# Side-chain swaps in an antibody Fv modelled against a DUF493 protein

The target was a DUF493 domain-containing protein from Gammaproteobacteria. Its site spanned a helix bearing R83, Y90 and R91, strands bearing F25, L30 and M101, and the loop from Q13 to F16.

Target sequence: MNSKTPPDQTCSQDGFDLIDYPCDFAFKALCRVDKSAAESASEVMRQLVLAHVPESSLIETHVNQSRTGKFESVTLTVHLTAREELEAIYRSVSASPLVVMTL

Starting Fv: VH: QVQLVQSGAEVKKPGASVKVSCKASGYTFTLDKIHWVRQAPGQGLEWMGWILFFIGLTNFAQIFQGRVTLTRDTSISTAYMDLNRLKSDDTAVYYCARTPPGGSDEVGPGLDVWGAGTTVTVSS VL: DIQMTQSPSSLSASVGDRVTITCQASQDVIKYLNWYQQQPGKAPKLLIYDASKLHTGVPSRFSGSGSGTDFTFTISSLQPEDIGTYYCQQAMGGRTFGGGTKLEIK

Predicted starting complex, target first:
Amino acid sequence: MNSKTPPDQTCSQDGFDLIDYPCDFAFKALCRVDKSAAESASEVMRQLVLAHVPESSLIETHVNQSRTGKFESVTLTVHLTAREELEAIYRSVSASPLVVMTL
Amino acid sequence: QVQLVQSGAEVKKPGASVKVSCKASGYTFTLDKIHWVRQAPGQGLEWMGWILFFIGLTNFAQIFQGRVTLTRDTSISTAYMDLNRLKSDDTAVYYCARTPPGGSDEVGPGLDVWGAGTTVTVSS
Amino acid sequence: DIQMTQSPSSLSASVGDRVTITCQASQDVIKYLNWYQQQPGKAPKLLIYDASKLHTGVPSRFSGSGSGTDFTFTISSLQPEDIGTYYCQQAMGGRTFGGGTKLEIK
């Protein structure tokens, strides 16, 4: 089995393929909204990602709020070059007190 | 066909430990969350914890913190649940179940594939 | 910890009846609420995820609704093979199951 992924291809997430790097990966987290905080959940999540990858690797940030405004989902699309980046971002995001769960 | 194959029944004495395995059959775990759920005789379902297979991150129910260890071997697509300091009320069927990999397509925390269960009996 | 209160604990109904089971979460779980069926001697099976979405292969007589803290599971026309115990499960903080509802045919 030859694992060939063209540059800038979306990482596989269906559970039947190995992840080939480099690839674009969508990290999605459900976060608490704290309107009194200096930084929004999306700003905090971006900072957590950028601790591990260069700014050019953070391709897109997308936010959807819950109906009550108490929660928002933050999606960060990141160009990953190695498993170590995926692992570090997951650990940083999951450890944040703003994150209710990763999606 | 996608299956989770669990190790066989165990009989243990109080104070011992048990290790139950859960192997993917028909596919390979990647970013699946592998959950462990137990059910004592005549009782309901009790969630114990999960491991994010590829990454190794874990999350536990508070009552099991410190007694349960979740591990995995990525080379053989197998997850493990270790429960130590066994008591008689740990007698149960132990299920593994998965949440498929997350992402933009299907993000549901549902447990869509379950193992058949492993009976663990703790008797004095 | 998020507690799930499921009712009724048992239910007896006739083939063709509409069956309704409820779950109440102690905290807002948004839409992250699943429903499972467990037949005797078998592992549970996922029926509904995200409060209202049918899992692949689940008959359309099964449905779910609700959001926040109050959720309802419905079988529109009970069939003989629907006997078993039904569980809700919140999937927002921990993965707490409801106490279960044992469904029997009259």
């Amino acid at each position: 089995m030859n694992s060939k992924t063209p540059p800038d291809q979306t990482c596989s997430q269906d559970g039947f393929d190995l992840i080939d790097y480099p690839c674009d990966f969508a990290f999605k987290a459900l976060c608490r909204v704290d309107k009194s905080a200096a930084e929004s959940a999306s700003e905090v999540m971006r900072q957590l990602v950028l601790a591990h990858v260069p700014e050019s690797s953070l391709i897109e940030t997308h936010v959807n709020q819950s109906r009550t405004g108490k929660f928002e989902s933050v999606t960060l699309t990141v160009h990953l070059t190695a498993r170590e980046e995926l692992e570090a971002i997951y650990r940083s995001v999951s450890a944040s007190p703003l994150v209710v769960m990763t999606l | 066909q996608v299956q989770l194959v669990q190790s066989g029944a165990e009989v243990k004495k109080p104070g011992a430990s048990v290790k139950v395995s859960c192997k993917a059959s028909g596919y390979t775990f990647t970013l699946d969350k592998i959950h462990w759920v137990r059910q004592a005789p005549g009782q309901g379902l009790e969630w114990m914890g999960w491991i994010l297979f590829f990454i190794g991150l874990t999350n536990f129910a508070q009552i099991f913190q410190g007694r349960v260890t979740l591990t995995r071997d990525t080379s053989i697509s197998t997850a493990y649940m270790d429960l130590n300091r066994l008591k008689s009320d740990d007698t149960a069927v132990y299920y593994c179940a998965r949440t498929p990999p997350g992402g933009s397509d299907e993000v549901g925390p549902g447990l869509d594939v379950w193992g058949a269960g492993t009976t663990v009996t703790v008797s004095s | 910890d998020i507690q799930m209160t499921q009712s009724p604990s048992s239910l007896s109904a006739s083939v063709g009846d509409r069956v309704t089971i409820t779950c109440q979460a102690s905290q807002d779980v948004i839409k992250y609420l699943n429903w499972y069926q467990q037949q005797p001697g078998k592992a549970p099976k996922l029926l509904i995820y995200d409060a209202s979405k049918l899992h692949t292969g689940v008959p359309s007589r099964f449905s779910g609704s609700g959001s926040g803290t109050d959720f309802t599971f419905t079988i529109s026309s009970l069939q003989p093979e629907d006997i078993g115990t039904y569980y809700c499960q919140q999937a927002m903080g921990g993965r707490t199951f409801g106490g279960g509802t044992k469904l029997e045919i009259k």

Residues were numbered sequentially along each chain. All structures and effects of sequence changes were computed, not measured. Each trial was built on and compared with the parent sequence, the best design up to that point.

## 1. Heavy T30L and G102S

Put simply, heavy T30L with G102S left predicted binding about as before. Heavy L30 rested against target G15 and F16, where threonine had only grazed the loop. Heavy S102, like the glycine, merely brushed target Q13 and L103. Neither swap was kept.

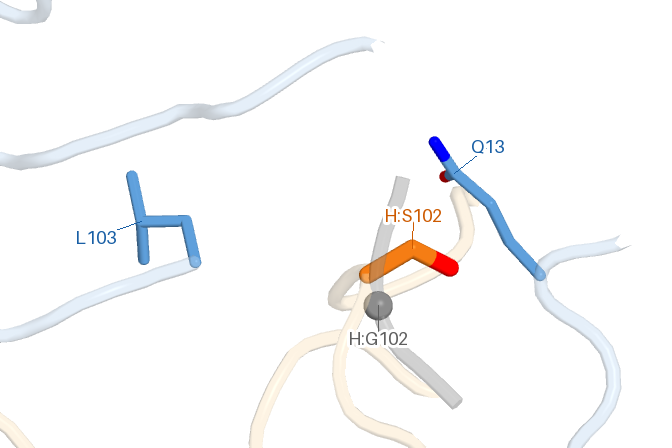
Heavy G102S near target Q13 and L103, with the old side chain gray, the new one orange and target residues blue. The close-ups each come from a single predicted structure, whose polar contacts are dashed; the discussion ignores those that don't recur across predictions.

## 2. Heavy K33R and G103R, light D28E

The predicted affinity improved with heavy K33R, heavy G103R and light D28E. In CDR-H1, heavy R33 hydrogen-bonded to target T102, whose backbone the lysine had bound. Heavy R103 in CDR-H3 settled against target Q13 as heavy P101 withdrew from it, and light E28 lay against target F71, which aspartate had scarcely reached. Longer side chains may have bridged these gaps better. All three swaps entered the parent sequence.

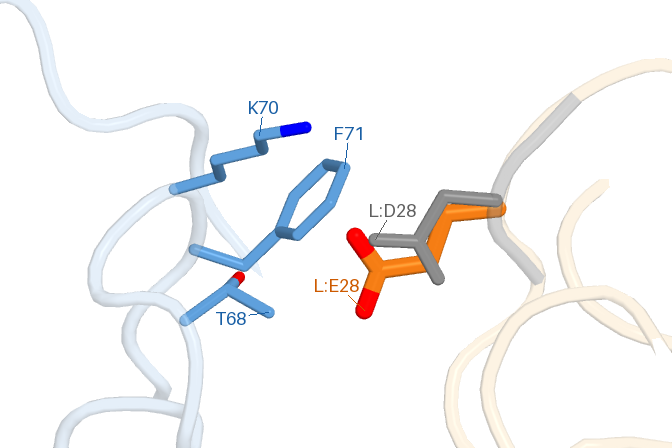
Light D28E with target T68, K70 and F71.

## 3. Heavy I55V, G56F and R98L

Relative to the parent sequence, the Fv with heavy I55V, G56F and R98L was predicted to bind far worse. Heavy I55 in CDR-H2 had covered target E87, Y90 and R91, with a backbone hydrogen bond to R91. The shorter valine lost both that bond and Y90, a plausible cost. Heavy F56 found no lasting partner, and heavy position 98 had none before or after.

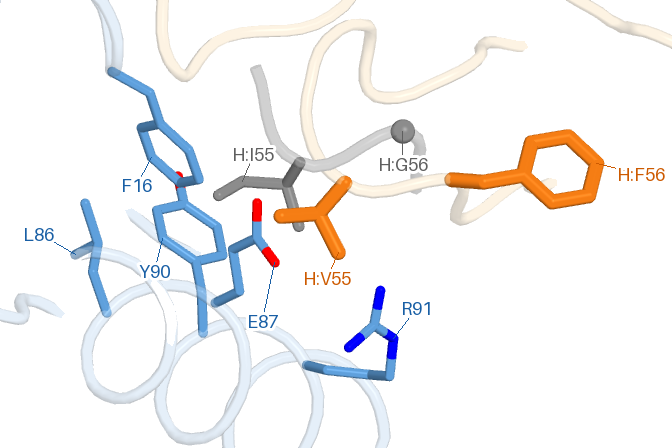
Heavy I55V and G56F with target F16, L86, E87, Y90 and R91.

## 4. Heavy L52M, I55Q and P101S

Heavy L52M, I55Q and P101S made the Fv stick far less tightly in the prediction. No reliable pose emerged, so new contacts could not be read. Heavy L52 and I55 had both leaned on target Y90, and flexible methionine and polar glutamine may have suited that ring less well. Heavy P101 had only skimmed the target loop.

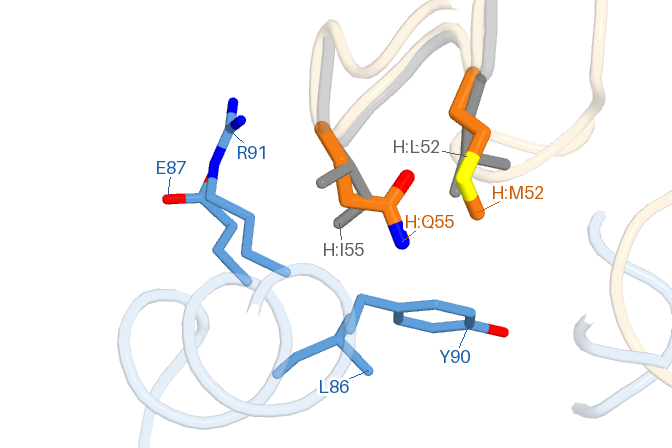
Heavy I55Q and L52M laid onto the parent's pose, with target L86, E87, Y90 and R91.

## 5. Heavy T30V, R33N and R103Y

Computed affinity declined with heavy T30V, R33N and R103Y. Valine, lacking a hydroxyl, lost the hydrogen bond that heavy T30 made to the target G15 backbone in this parent. Heavy N33 no longer reached target T102, and heavy Y103 traded target Q13 for L103. CDR-H2 gained contact with target E87 but loosened at Y90 and R91. The lost hydrogen bonds may have contributed.

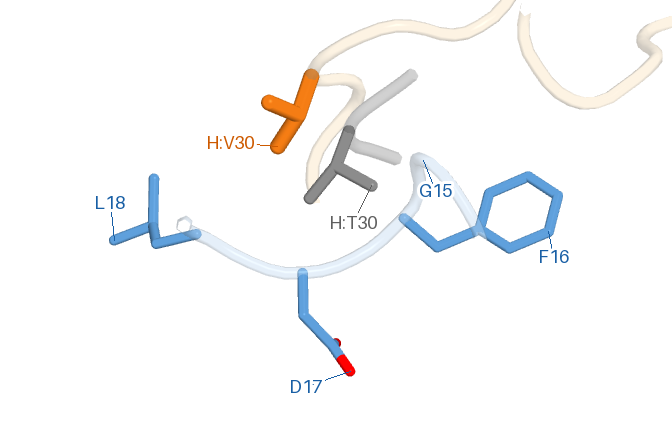
Heavy T30V beside target G15, F16, D17 and L18.

## 6. Heavy G56A, light E28D and Y32R

Compared with the parent sequence, the Fv carrying heavy G56A with light E28D and Y32R was predicted to bind far worse. Light D28 stayed on target F71 and gained a salt bridge to target K70. However, light R32 kept only target M101, whereas tyrosine had also covered target L30, suggesting that this nonpolar patch preferred a ring to a charge. Heavy A56 made no lasting contact, and neighbouring heavy L57 left target R91.

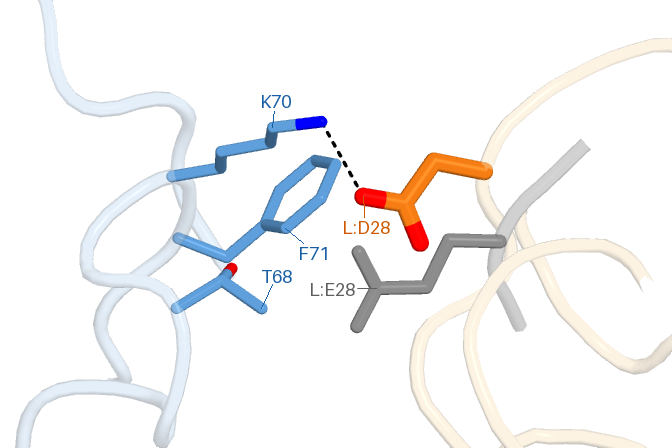
Light E28D with target T68, K70 and F71.

## 7. Heavy T30V, light E28W and I30F

In short, heavy T30V with light E28W and I30F greatly weakened predicted binding. The complex could not be placed with confidence. Light E28 and I30 had shared target F71, and two bulky rings may have crowded it. The heavy swap again removed the hydroxyl beside target G15.

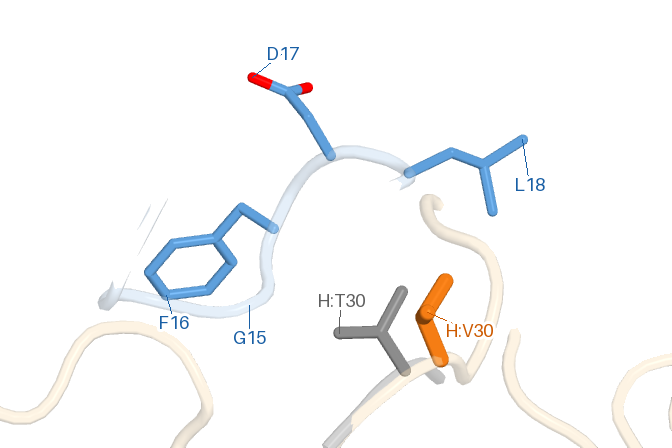
Heavy T30V laid onto the parent's pose, with target G15, F16, D17 and L18.

## 8. Heavy L52K, light E28A and I30V

Modelled affinity fell steeply with heavy L52K, light E28A and light I30V. No dependable pose was found. Lysine put a charge where leucine had met target Y90, while both light swaps shortened side chains that had touched target F71. Either change could have undermined the interface.

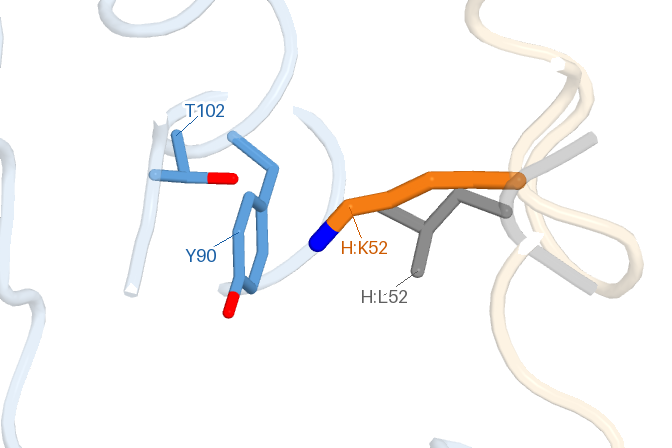
Heavy L52K with target Y90 and T102.

## 9. Heavy I55D and R98V, light E28Q

Against the parent sequence, the Fv with heavy I55D, heavy R98V and light E28Q was expected to bind much worse. The pose was uncertain. Aspartate replaced a hydrophobic contact with target Y90 and may have been repelled by target E87. Light Q28 removed a charge near target F71, while heavy R98 had had no steady contact to lose.

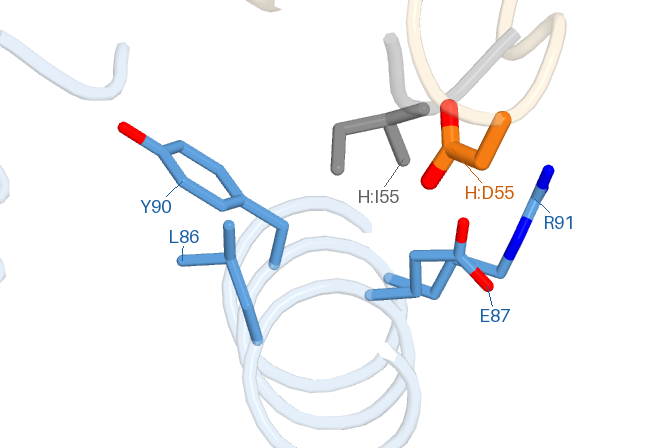
Heavy I55D laid onto the parent's pose, with target L86, E87, Y90 and R91.

## 10. Heavy T30V, light E28F and I30V

Put simply, heavy T30V with light E28F and I30V made the predicted grip far weaker. Again no trustworthy pose resulted. The swaps removed the hydroxyl near target G15 and reshaped both CDR-L1 contacts with target F71, and their effects could not be separated.

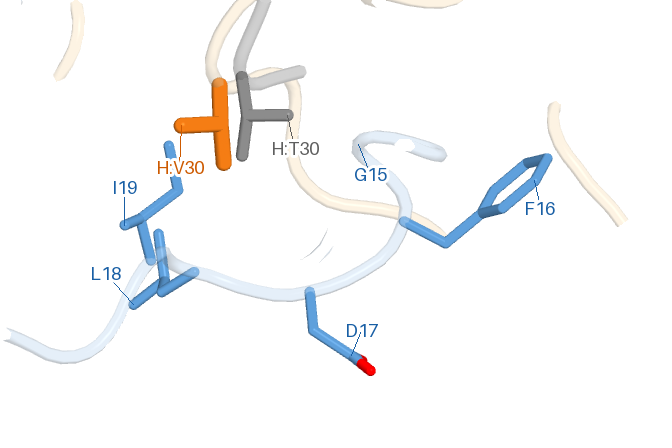
Heavy T30V laid onto the parent's pose, with target G15, F16, D17, L18 and I19.

## 11. Heavy T30A and R33Y, light I30F

Predicted affinity dropped sharply with heavy T30A, heavy R33Y and light I30F. The binding arrangement remained unresolved. Both heavy swaps replaced hydrogen-bonding residues, the partners of target G15 and T102, and light F30 may have fitted target L30 and F71 less well than isoleucine.

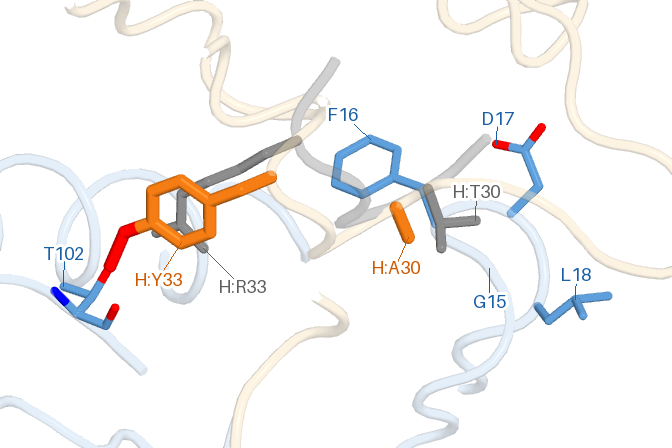
Heavy T30A and R33Y with target G15, F16, D17, L18 and T102.

## 12. Heavy F29W and L52F

Relative to the parent sequence, the Fv with heavy F29W and L52F was predicted to bind better. Heavy F52 kept the leucine's contact with target Y90, and heavy F54 spread onto target E87 and Y90, although heavy L31 left Y90 and heavy L57 left target R91. Aromatic packing around the tyrosine may have helped. Heavy position 29 had no steady contact in either form, but an indirect effect remained possible, especially as heavy V2 regained target F16. Both swaps were carried forward.

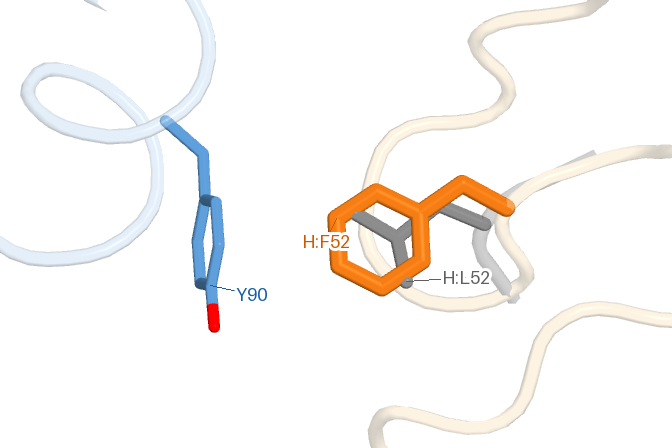
Heavy L52F with target Y90.

## 13. Heavy F52M, G102I and R103L

Heavy F52M, G102I and R103L made the modelled Fv hold the target far less tightly. Heavy M52 still met target Y90, heavy L103 still met target Q13, and heavy I102 gained a closer contact with target L103. These local contacts did not explain the decline. Elsewhere, heavy V2, T30 and L31 lost target F16, L18 and I19, respectively, suggesting a looser hold on that loop.

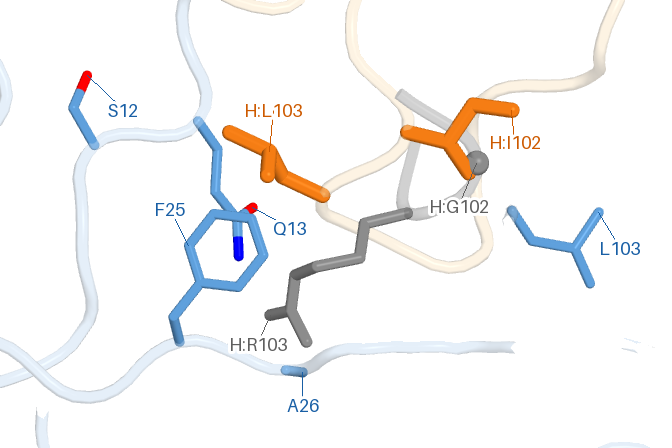
Heavy R103L and G102I with target S12, Q13, F25, A26 and L103.

## 14. Heavy R33F, I55Y and R103G

Computed affinity showed a large decline with heavy R33F, I55Y and R103G. No credible pose was obtained. Phenylalanine could not reproduce the arginine's hydrogen bond to target T102, glycine left no side chain for target Q13, and tyrosine may have fitted the helix less well than isoleucine.

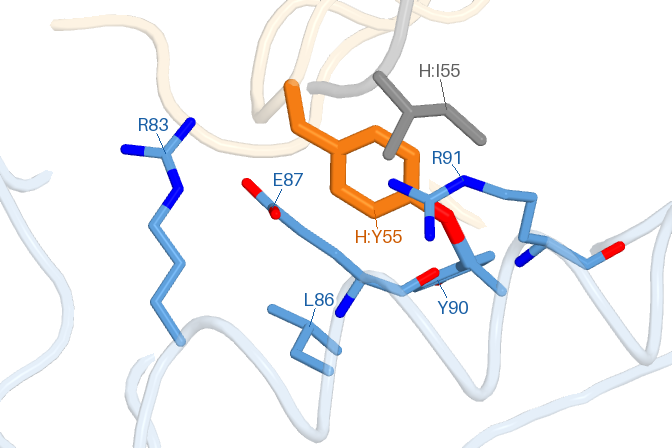
Heavy I55Y with target R83, L86, E87, Y90 and R91.

## 15. Heavy Y27D, I55P and R103Y

Beside the parent sequence, the variant with heavy Y27D, I55P and R103Y was predicted to bind far worse. The Fv could not be positioned reliably. Aspartate removed the ring that had lain against target F16, and proline may have distorted the backbone that bonded to target R91. The third swap replaced the arginine touching target Q13.

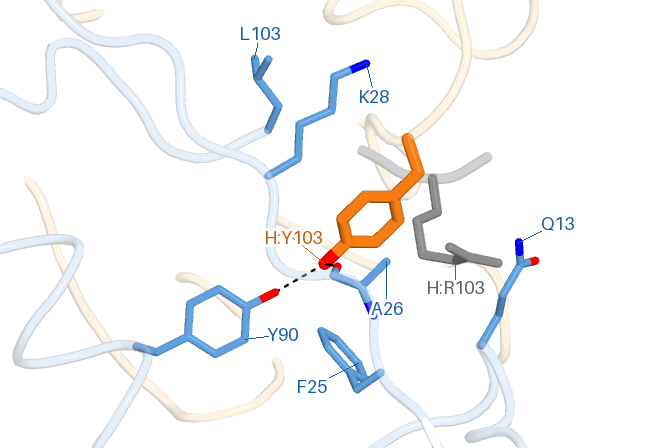
Heavy R103Y with target Q13, F25, A26, K28, Y90 and L103.

## 16. Heavy F54V, I55D and G102F

In brief, heavy F54V, I55D and G102F greatly loosened predicted binding. The pose shifted. Heavy F54 had spanned target R83, L86, E87 and Y90, but valine held none of them. Heavy D55 exchanged its packing for a salt bridge with target R91, heavy F102 reached target Q13, F25, L86 and Y90, and heavy V2 and Y27 left target F16. The new contacts apparently could not replace the original fit.

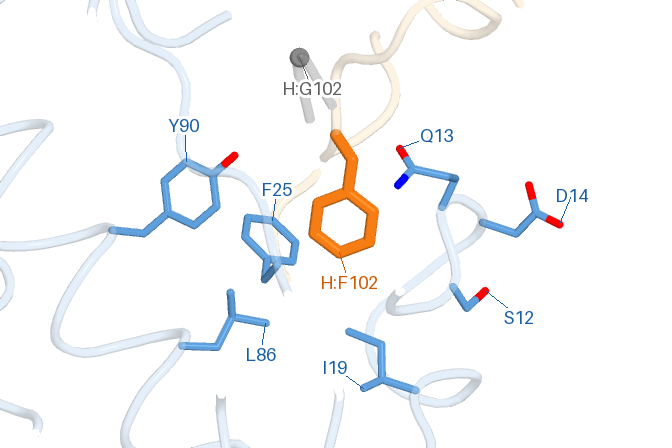
Heavy G102F, with the old binder laid onto the new pose, and target S12, Q13, D14, I19, F25, L86 and Y90.

## 17. Heavy D105E, E106F and G108V

Predicted affinity rose with heavy D105E, E106F and G108V. None of these CDR-H3 positions had previously held the target. Heavy F106 now lay across target K28, A29, L30, S73 and L103, heavy V108 met target M101 and L103, and heavy E105 only grazed target K28. Heavy R33 added a bond to the target T102 backbone, while heavy R103 left target Q13. Covering more nonpolar surface on the strands probably accounted for the gain. All three swaps were retained.

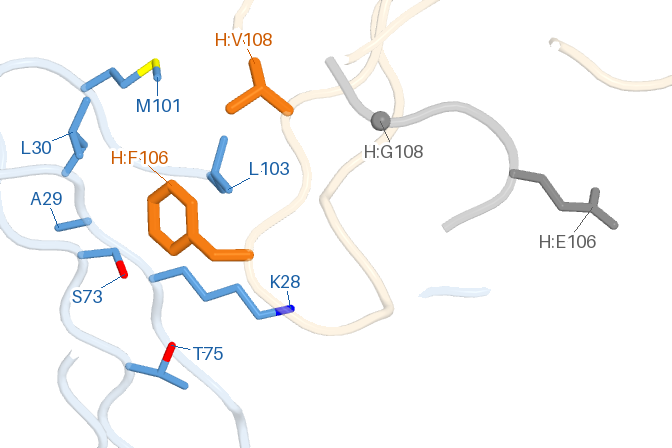
Heavy E106F and G108V, with the old binder laid onto the new pose, and target K28, A29, L30, S73, T75, M101 and L103.

## 18. Heavy T30I, light M92L

Relative to the parent sequence, the Fv with heavy T30I and light M92L was predicted to bind worse. Heavy position 30 was marginal in both forms. Light L92 in CDR-L3 kept target F71 and V100 but lost target L30, perhaps for lack of methionine's reach. CDR-H3 gained contacts near target N64 while leaving K28, and backbone hydrogen bonds between heavy R33 and target T102, and between heavy F54 and target R83, disappeared.

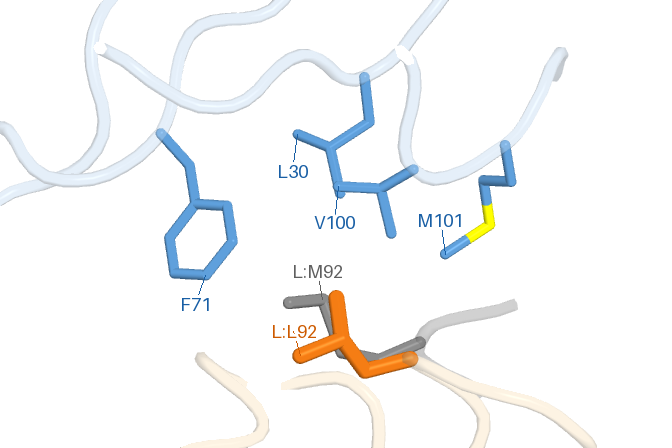
Light M92L with target L30, F71, V100 and M101.

## The best design and what the predictions favored

The best design came from trial 17. It carried heavy F29W, K33R, L52F, G103R, D105E, E106F and G108V, plus light D28E. It was predicted to bind far better than the start, with a confidently modelled interface.

Final Fv: VH: QVQLVQSGAEVKKPGASVKVSCKASGYTWTLDRIHWVRQAPGQGLEWMGWIFFFIGLTNFAQIFQGRVTLTRDTSISTAYMDLNRLKSDDTAVYYCARTPPGRSEFVVPGLDVWGAGTTVTVSS VL: DIQMTQSPSSLSASVGDRVTITCQASQEVIKYLNWYQQQPGKAPKLLIYDASKLHTGVPSRFSGSGSGTDFTFTISSLQPEDIGTYYCQQAMGGRTFGGGTKLEIK

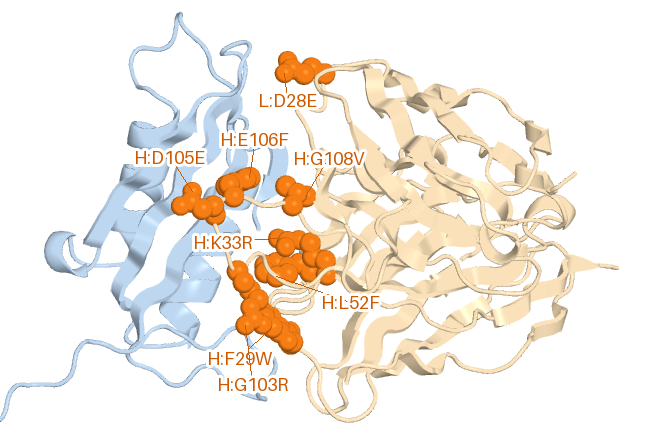
The whole final complex, with the target pale blue, the binder pale orange and side chains that differ from the start as orange spheres.

Because swaps always came in groups, preferences at single positions remained inferences. On the target helix, the predictions favored aromatic heavy F52 and F54 and branched, hydrophobic heavy I55, all gathered around target Y90. On the strands, they favored an aromatic at heavy 106 and a small hydrophobe at heavy 108, with light I30, Y32 and M92 sharing target L30. Along the target loop, the ring of heavy Y27 met F16 and nonpolar heavy L31 met I19. Polar support came from long side chains: heavy R33 hydrogen-bonded to target T102, heavy R103 formed a salt bridge with target D14, and light E28 hydrogen-bonded to target T68.

The predictions disfavored every variant that replaced heavy I55, R33 or R103, or light I30. They also argued against giving up hydrophobic packing for charge, since the salt bridges gained in trials 6 and 16 did not offset the accompanying losses.